# Designing a minibinder for a DUF721 domain-containing protein

Target, a DUF721 domain-containing protein from an uncultured bacterium: MNFNLNLKKFSQNSEIIISSLIFSKLKNFLTLKNKPELFPYISSIKNNNWIVFIKTSKPIVNTELKLFYEEIVELIKEAFATFWIEYKEVKVMFK

Starting binder: DEFKPLADVPLKPLSSESALVKEAIKIIKDIAKKPGKVAALFEDKNGNVVGFVLFERDKNGNLTVLQKAMDEKKPNEVTHLSFVVEDDDD

Predicted starting complex, target first:
């Protein structure tokens, strides 16, 4: 995947674009796991110092997503790598 | 800042990035309710992201393109638009 990016504009807007890519990867991942019904309950994402907070609207969905913790960390790393973001240790918190 | 999914919309094939941007604008005008940043991701049939456009929506509903990017060879492979909004009430 090769984008022609304006790096100055991208650095200003990177959080929404990266978060959007994470949502897309989560949707595809859950579909591949035969659990597409979980995606609508993912209400928001926030990245703070390489801790990615994923909010859901139901506690049971948090429990379901935690079963895929390592795979979710990996898809987040893929999203950062797509835009050449040098990340530290990535952690995920479900809220 | 916190970001929320807004919509995921299937498309018939379009032949250009400009046509994709025009379609994204049409959909945002229909579904977005608040001023702020809105991202539209161009997705293929496998869910791969092949491009994006980022908008800022003002209080009157006017959209400005802040940034866009597209994989050079794939406008006709886009089958879906996914939309994400910034949830910023500060």
């Amino acid at each position: 995947m090769n984008f022609n990016l304006n790096l100055k504009k991208f650095s200003q807007n990177s959080e929404i674009i990266i978060s959007s890519l994470i949502f897309s990867k989560l949707k595809n991942f859950l579909t591949l796991k035969n659990k597409p019904e979980l995606f609508p309950y993912i209400s928001s994402i926030k990245n703070n110092n390489w801790i990615v907070f994923i909010k859901t609207s139901k506690p049971i969905v948090n429990t379901e997503l935690k079963l895929f913790y390592e795979e979710i960390v990996e898809l987040i790393k893929e999203a950062f790598a797509t835009f050449w973001i040098e990340y530290k240790e990535v952690k995920v918190m479900f809220k | 800042d916190e970001f929320k999914p807004l919509a995921d919309v299937p498309l018939k094939p379009l032949s250009s990035e400009s046509a994709l941007v025009k379609e994204a604008i049409k959909i945002i005008k229909d579904i977005a309710k608040k001023p702020g940043k809105v991202a539209a991701l161009f997705e293929d049939k496998n869910g791969n992201v092949v491009g994006f456009v980022l908008f800022e929506r003002d209080k009157n509903g006017n959209l400005t393109v802040l940034q866009k990017a597209m994989d050079e060879k794939k406008p006709n492979e886009v089958t879906h638009l996914s939309f994400v909004v910034e949830d910023d009430d500060d």

All structures and binding effects here are computational predictions, with no experimental measurements behind them.

## 1. V84→L

The binder's V84, in strand 5, rested against target helix residues S20 and F23. With leucine there, predicted affinity fell sharply, and the starting binder remained the parent sequence. The variant could not be placed reliably on the target. Leucine is also hydrophobic but reaches farther than valine, so the site probably had little spare room.

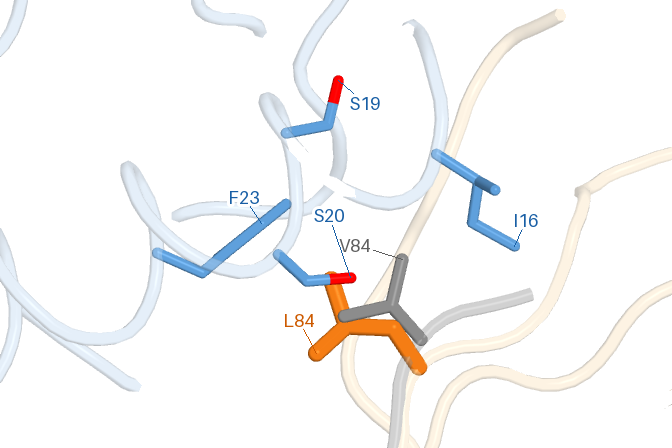
V84→L beside target I16, S19, S20 and F23, with the old side chain gray, the new one orange and target residues blue. The close-ups each come from a single predicted structure, whose polar contacts are dashed; the discussion ignores those that don't recur across predictions.

## 2. G51→Y

G51, in binder strand 3, only grazed target F3. Predicted affinity fell with tyrosine, which was not kept. The ring made no better contact with F3, and binder Q67 lost its hydrogen bond to the target F10 backbone. The extra bulk may have disturbed its neighbors.

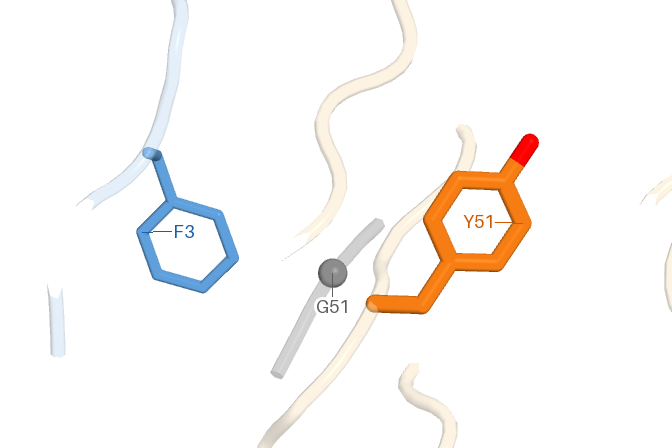
G51→Y near target F3.

## 3. E2→V + Q67→E + V85→P

Binder E2 hydrogen-bonded to target S44 and formed a salt bridge with K55. Q67 lay against target K9 and F10, hydrogen-bonding to the N6 and F10 backbones, while V85 brushed I16. The combination brought a large fall in predicted affinity and was dropped.

V2 and P85 made no lasting contacts, E67 kept only its packing, and binder F3 came away from target E15, I16 and S19. Lost polar bonds or a proline distorting strand 5 could each have contributed.

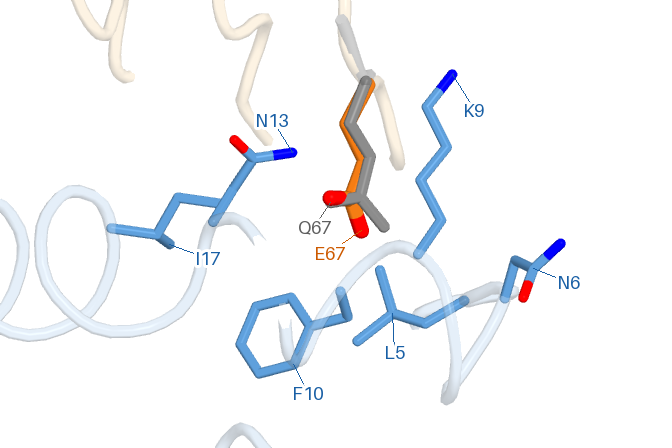
Q67→E among target L5, N6, K9, F10, N13 and I17.

## 4. F3→R + G51→L + L66→Y

Binder F3, in strand 1, packed against target E15, I16 and S19 and paired its backbone with I45. G51 lightly touched target F3, as L66 did K9 and N13. Predicted affinity fell steeply, leaving the parent sequence unchanged. No dependable binding arrangement emerged. Trading a packed ring for a charged chain was a plausible cause, though the added bulk at 51 and 66 was also suspect.

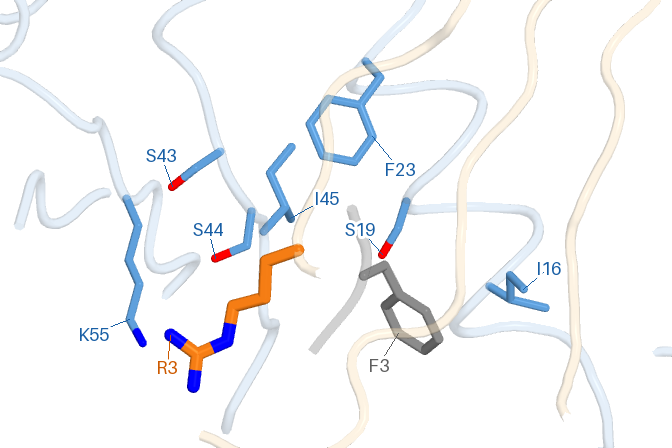
F3→R overlaid on the earlier design's pose, with target residues including I16, S19, F23 and I45.

## 5. E43→R

E43, in binder strand 2, hydrogen-bonded to target S24 and formed a salt bridge with K27. Reversing its charge made predicted affinity fall a long way, so glutamate stayed. The variant's position on the target was uncertain, perhaps because the long, positive arginine repelled K27.

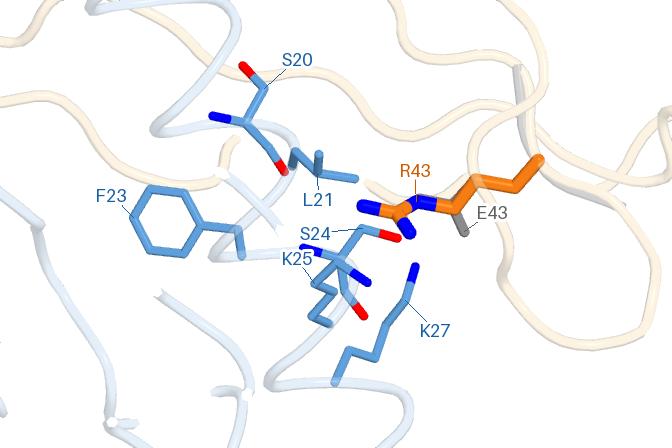
E43→R overlaid on the earlier design's pose, with target residues including S24, K25 and K27.

## 6. F3→Y

The binder's F3 ring lay against target E15, I16 and S19, with its backbone bonded to I45. Predicted affinity rose with tyrosine, and this variant became the parent sequence.

Y3 preserved those contacts and added a hydrogen bond to E15. Farther away, binder D89 gained a salt bridge with target K46. Tyrosine probably suited the site because it kept the ring's packing while offering a hydroxyl to an acidic neighbor.

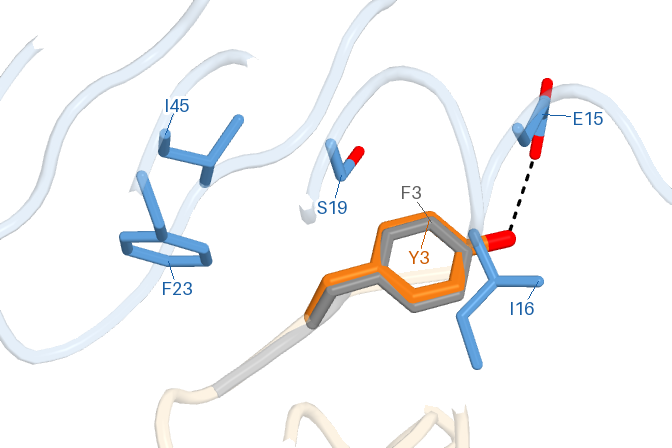
F3→Y with target E15, I16, S19, F23 and I45.

## 7. P5→F + A39→V + Q67→M

Binder P5 touched target F23, and A39 touched I16. Q67 packed against target K9 and F10 and hydrogen-bonded to the N6 backbone. Together the substitutions produced a rise in predicted affinity, and all three entered the parent sequence.

F5 reached both target F23 and F39, V39 added contact with S20, and M67 kept its packing without the hydrogen bond. Binder F52 also met target F83 and binder S82 bonded to K27, although the D89 salt bridge disappeared. Broader hydrophobic contact was the likely benefit, but no one substitution could be credited.

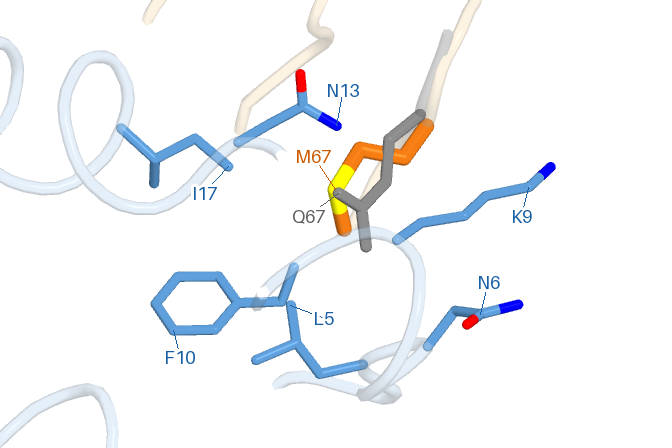
Q67→M among target L5, N6, K9, F10, N13 and I17.

## 8. F5→Y + E43→W + S82→E

Binder F5 lay against target F23 and F39, E43 engaged S24 and K27, and S82 hydrogen-bonded to K27. Predicted affinity fell markedly, and none of the three was retained.

Y5 kept its packing and bonded to K27, while W43 and E82 both packed against and bonded to S24. The salt bridge at 43 was gone. Crowding around S24 was possible, but the contacts did not clearly explain so large a fall.

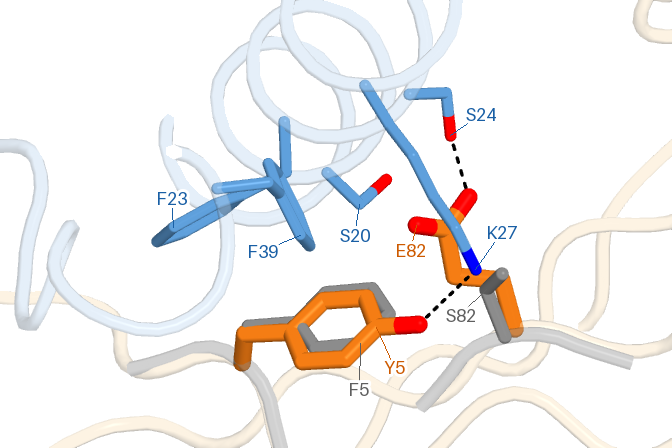
F5→Y and S82→E with target S20, F23, S24, K27 and F39.

## 9. D1→G + N76→G + T79→V

Binder D1 skimmed target E15, I45 and K46, while N76 and T79 had no regular partners. Predicted affinity held roughly level, and the parent sequence stood. The G1 backbone bonded to target E15, binder V39 reached I17, and binder S82 lost its bond to K27. These peripheral changes apparently mattered little or offset one another.

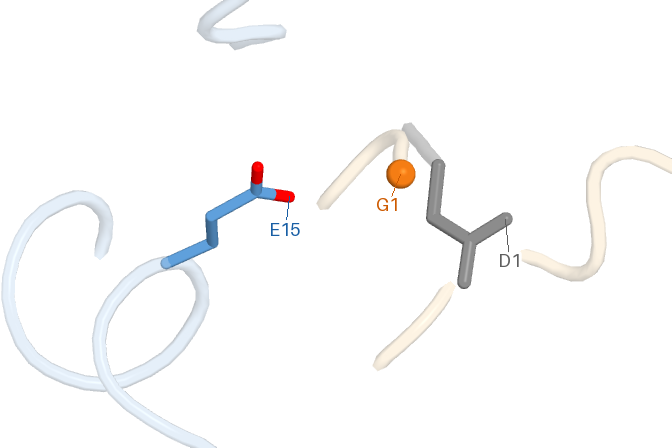
D1→G beside target E15.

## 10. P75→A

P75 sat in a binder loop with no persistent target contact. Alanine left predicted affinity about the same and was not adopted. It too stayed clear of the target, suggesting that this loop's rigidity mattered little.

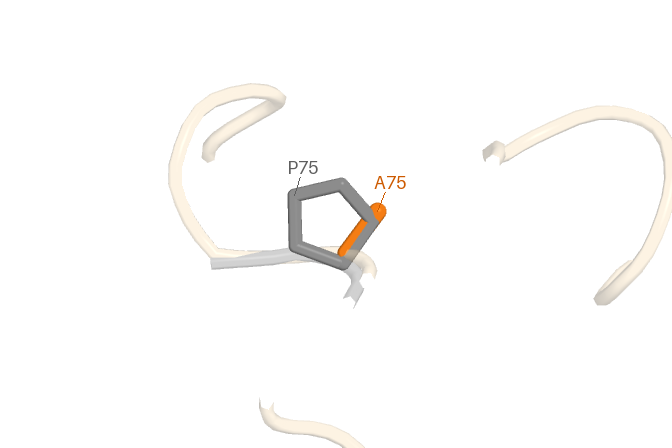
P75→A, with no target residue near enough to draw.

## 11. R57→M

R57, in binder strand 3, did not engage the target. Predicted affinity hardly moved, so the parent sequence kept arginine. Methionine found no partner either, though binder E2 gained contact with target K46. The charge at 57 seemed dispensable.

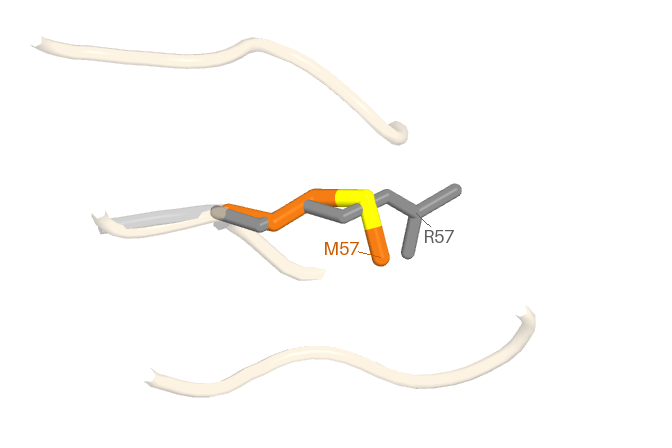
R57→M, with no target residue in range.

## 12. M67→E + P75→A + V84→E

Binder M67 packed against target K9 and F10, V84 against S20 and F23, and P75 against nothing on the target. A large fall in predicted affinity ruled this variant out.

E84 hydrogen-bonded to target S19 and S20, but E67 lost F10. The binder's Y3–E15 bond to the target also broke, as did its F52–F83 and L54–I16 contacts. Since P75→A alone had been neutral, the glutamates were the likely cause. Burying a charge costs favorable interactions with water, which new hydrogen bonds may not repay.

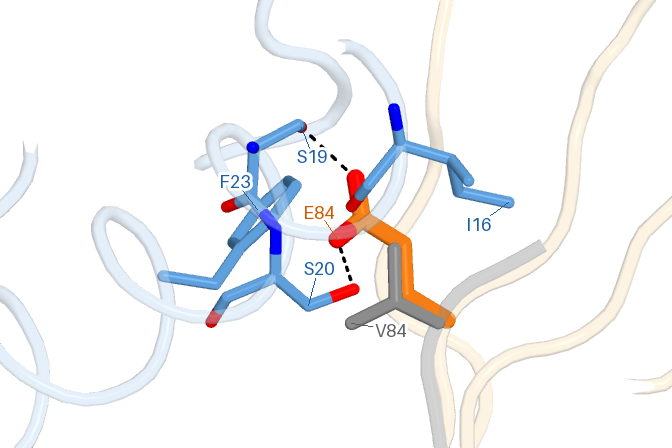
V84→E with target I16, S19, S20 and F23.

## 13. K4→N + M67→R + A69→F

Binder K4 lightly touched target F23, S43 and S44. M67 rested on target K9 and F10, and A69 on target F3. Predicted affinity fell, and the parent sequence was retained.

N4 remained marginal, R67 only grazed F10 and I17, and F69 lost target F3. Binder K37, F52 and L54 also lost contacts with target N13, L5 and I16, respectively. A positive charge near K9 or an oversized ring at 69 may have loosened this region.

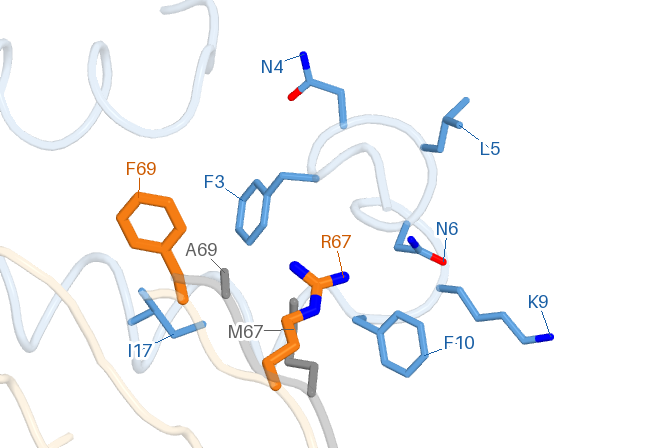
M67→R and A69→F with target residues including F3, L5, K9, F10 and I17.

## 14. E43→S + G47→L + L54→Y

Binder E43 engaged target S24 and K27, the G47 backbone bonded to N28, and L54 packed against N13 and I16. Predicted affinity fell substantially, so the set was discarded.

S43 scarcely reached S24, and L47 touched N28 without the backbone bond. Y54 kept its packing and bonded to N13, while binder K37 and S82 lost their bonds to N13 and K27. Replacing glycine may have strained the backbone, or tyrosine may have crowded the helix, but their effects could not be separated.

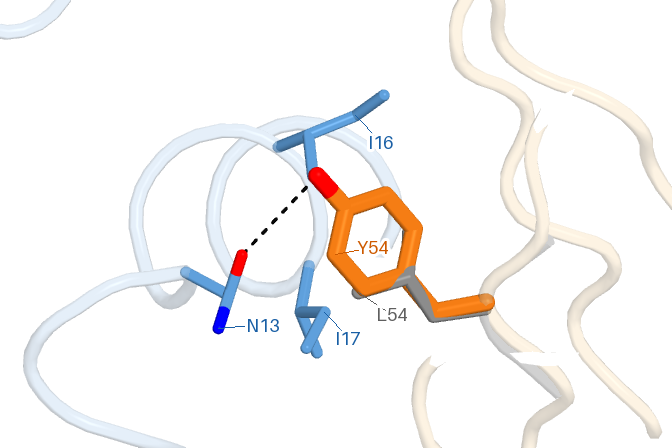
L54→Y with target N13, I16 and I17.

## 15. Y3→F + F5→P + V39→P

Binder Y3 bonded to target E15 and I45 and packed along the helix. F5 contacted target F23 and F39, and V39 contacted I16 and S20. The result was a steep fall in predicted affinity, and nothing was carried forward.

No credible complex was obtained. Two substitutions restored starting residues, giving up earlier gains in contact. Proline at 39 may also have disrupted strand 2, since it lacks the backbone NH used in sheet pairing.

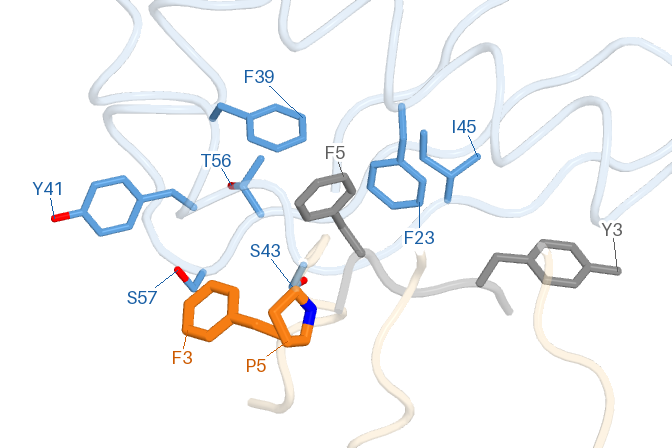
Y3→F and F5→P overlaid on the earlier design's pose, with target residues including F23, F39 and I45.

## 16. D1→E + F5→D + N46→A

Binder F5 packed against target F23 and F39. D1 only brushed E15, I45 and K46, as N46 did N28. Predicted affinity fell heavily, and the parent sequence stayed. The variant had no well-defined placement. Aspartate facing two aromatic rings was the likeliest problem, although it was not tested alone.

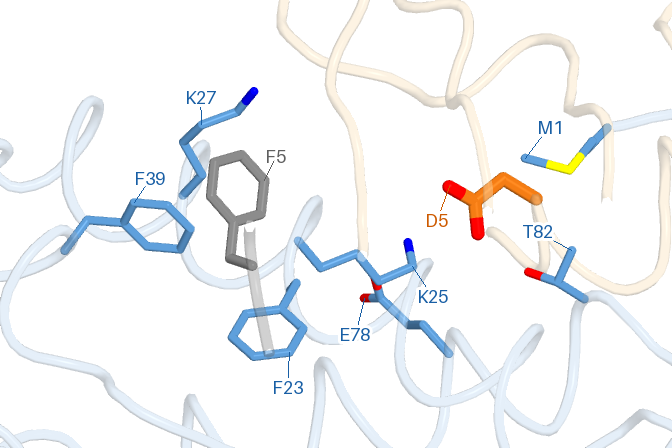
F5→D overlaid on the earlier design's pose, with target residues including F23, K27 and F39.

## 17. F5→L + N46→L + E72→L

Binder F5 met target F23 and F39, N46 grazed N28, and E72 had no stable partner. Predicted affinity was essentially unchanged, and the leucines were not kept.

L5 of the binder still reached both rings, while L46 and L72 stayed off the target. Elsewhere, gains at target N2 and I17 accompanied losses at I16 and K27. Position 5 seemed to need hydrophobic bulk more than an aromatic ring.

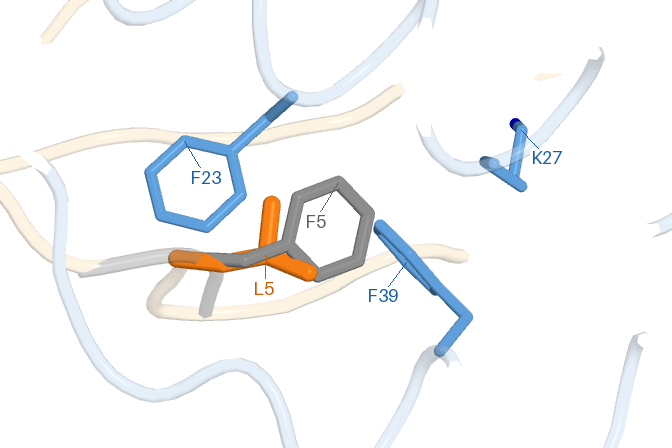
F5→L with target F23, K27 and F39.

## 18. D1→S + F52→W + L66→V

Binder F52 nestled among target F3, L5, I17 and F83. L66 bonded to K9 through its backbone, and D1 skimmed E15, I45 and K46. Predicted affinity neither rose nor fell appreciably, so the parent sequence stood. Each new residue kept its predecessor's contacts. The patch around 52 apparently accepted a larger ring, and the backbone bond at 66 did not require leucine.

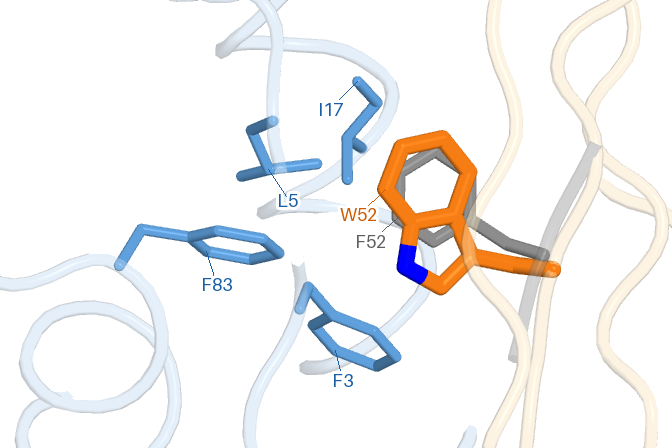
F52→W among target F3, L5, I17 and F83.

## 19. E43→L

Binder E43 hydrogen-bonded to target S24 and paired with K27. With leucine, predicted affinity stayed about level, and glutamate was retained.

L43 hardly touched S24, and binder Y3 and S82 lost their bonds to target E15 and K27. Meanwhile, binder E2, V39 and L41 gained contacts with target K55, I17 and L21, respectively, which may have compensated. The salt bridge at 43 thus appeared dispensable, so its loss alone probably did not explain the falls in variants 5, 8 and 14.

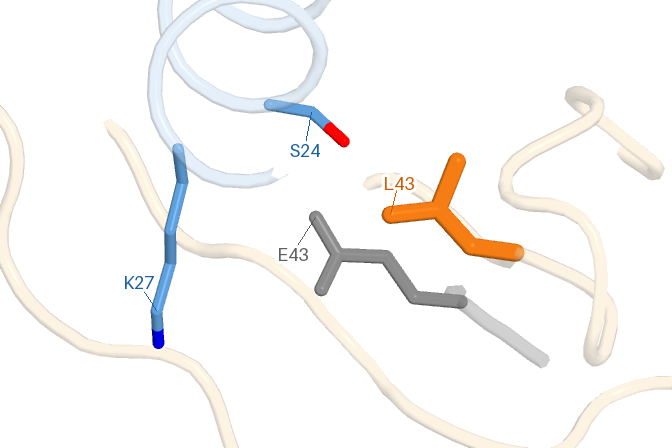
E43→L beside target S24 and K27.

## What the predictions favor

The best design was variant 7, carrying F3→Y + P5→F + A39→V + Q67→M. Its predicted affinity was far above the starting binder's, and its interface was modelled with confidence.

Final binder: DEYKFLADVPLKPLSSESALVKEAIKIIKDIAKKPGKVVALFEDKNGNVVGFVLFERDKNGNLTVLMKAMDEKKPNEVTHLSFVVEDDDD

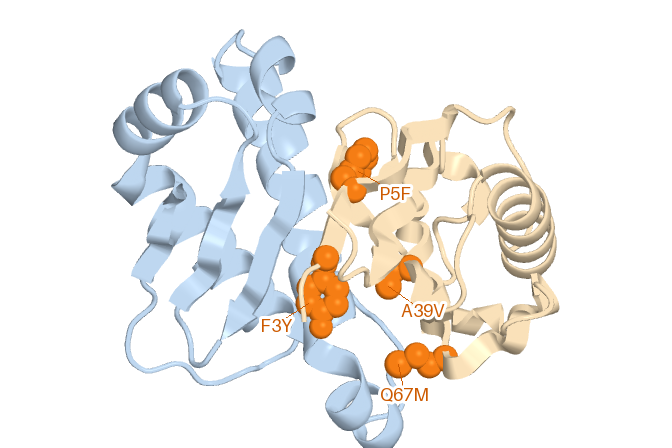
The final complex, with the target pale blue, the binder pale orange and side chains that differ from the start as orange spheres.

The predictions favor a binder sheet that lays well-fitted hydrophobic side chains along the target's helical surface. Binder V39, L41, L54 and V84 covered the stretch from target N13 to F23, with compact valine preferred at 84. Position 5 favors phenylalanine or leucine against target F23 and F39. Position 52 accepts a large aromatic among target F3, L5, I17 and F83, while uncharged methionine suits 67, beside K9 and F10.

At binder position 3, tyrosine is favored for combining ring packing, a hydrogen bond to target E15 and backbone pairing with I45. Polar contacts supplemented this core, including binder E2 with target S44 and binder D8 with K27. Position 43 accepts glutamate or leucine.

The predictions argue against arginine at 43, leucine at 84 and tyrosine at 51. On evidence from combined substitutions only, they also disfavor charges at 3, 5, 67 and 84, and new prolines at strand positions 39 and 85. Substitutions away from the interface offered no predicted gain.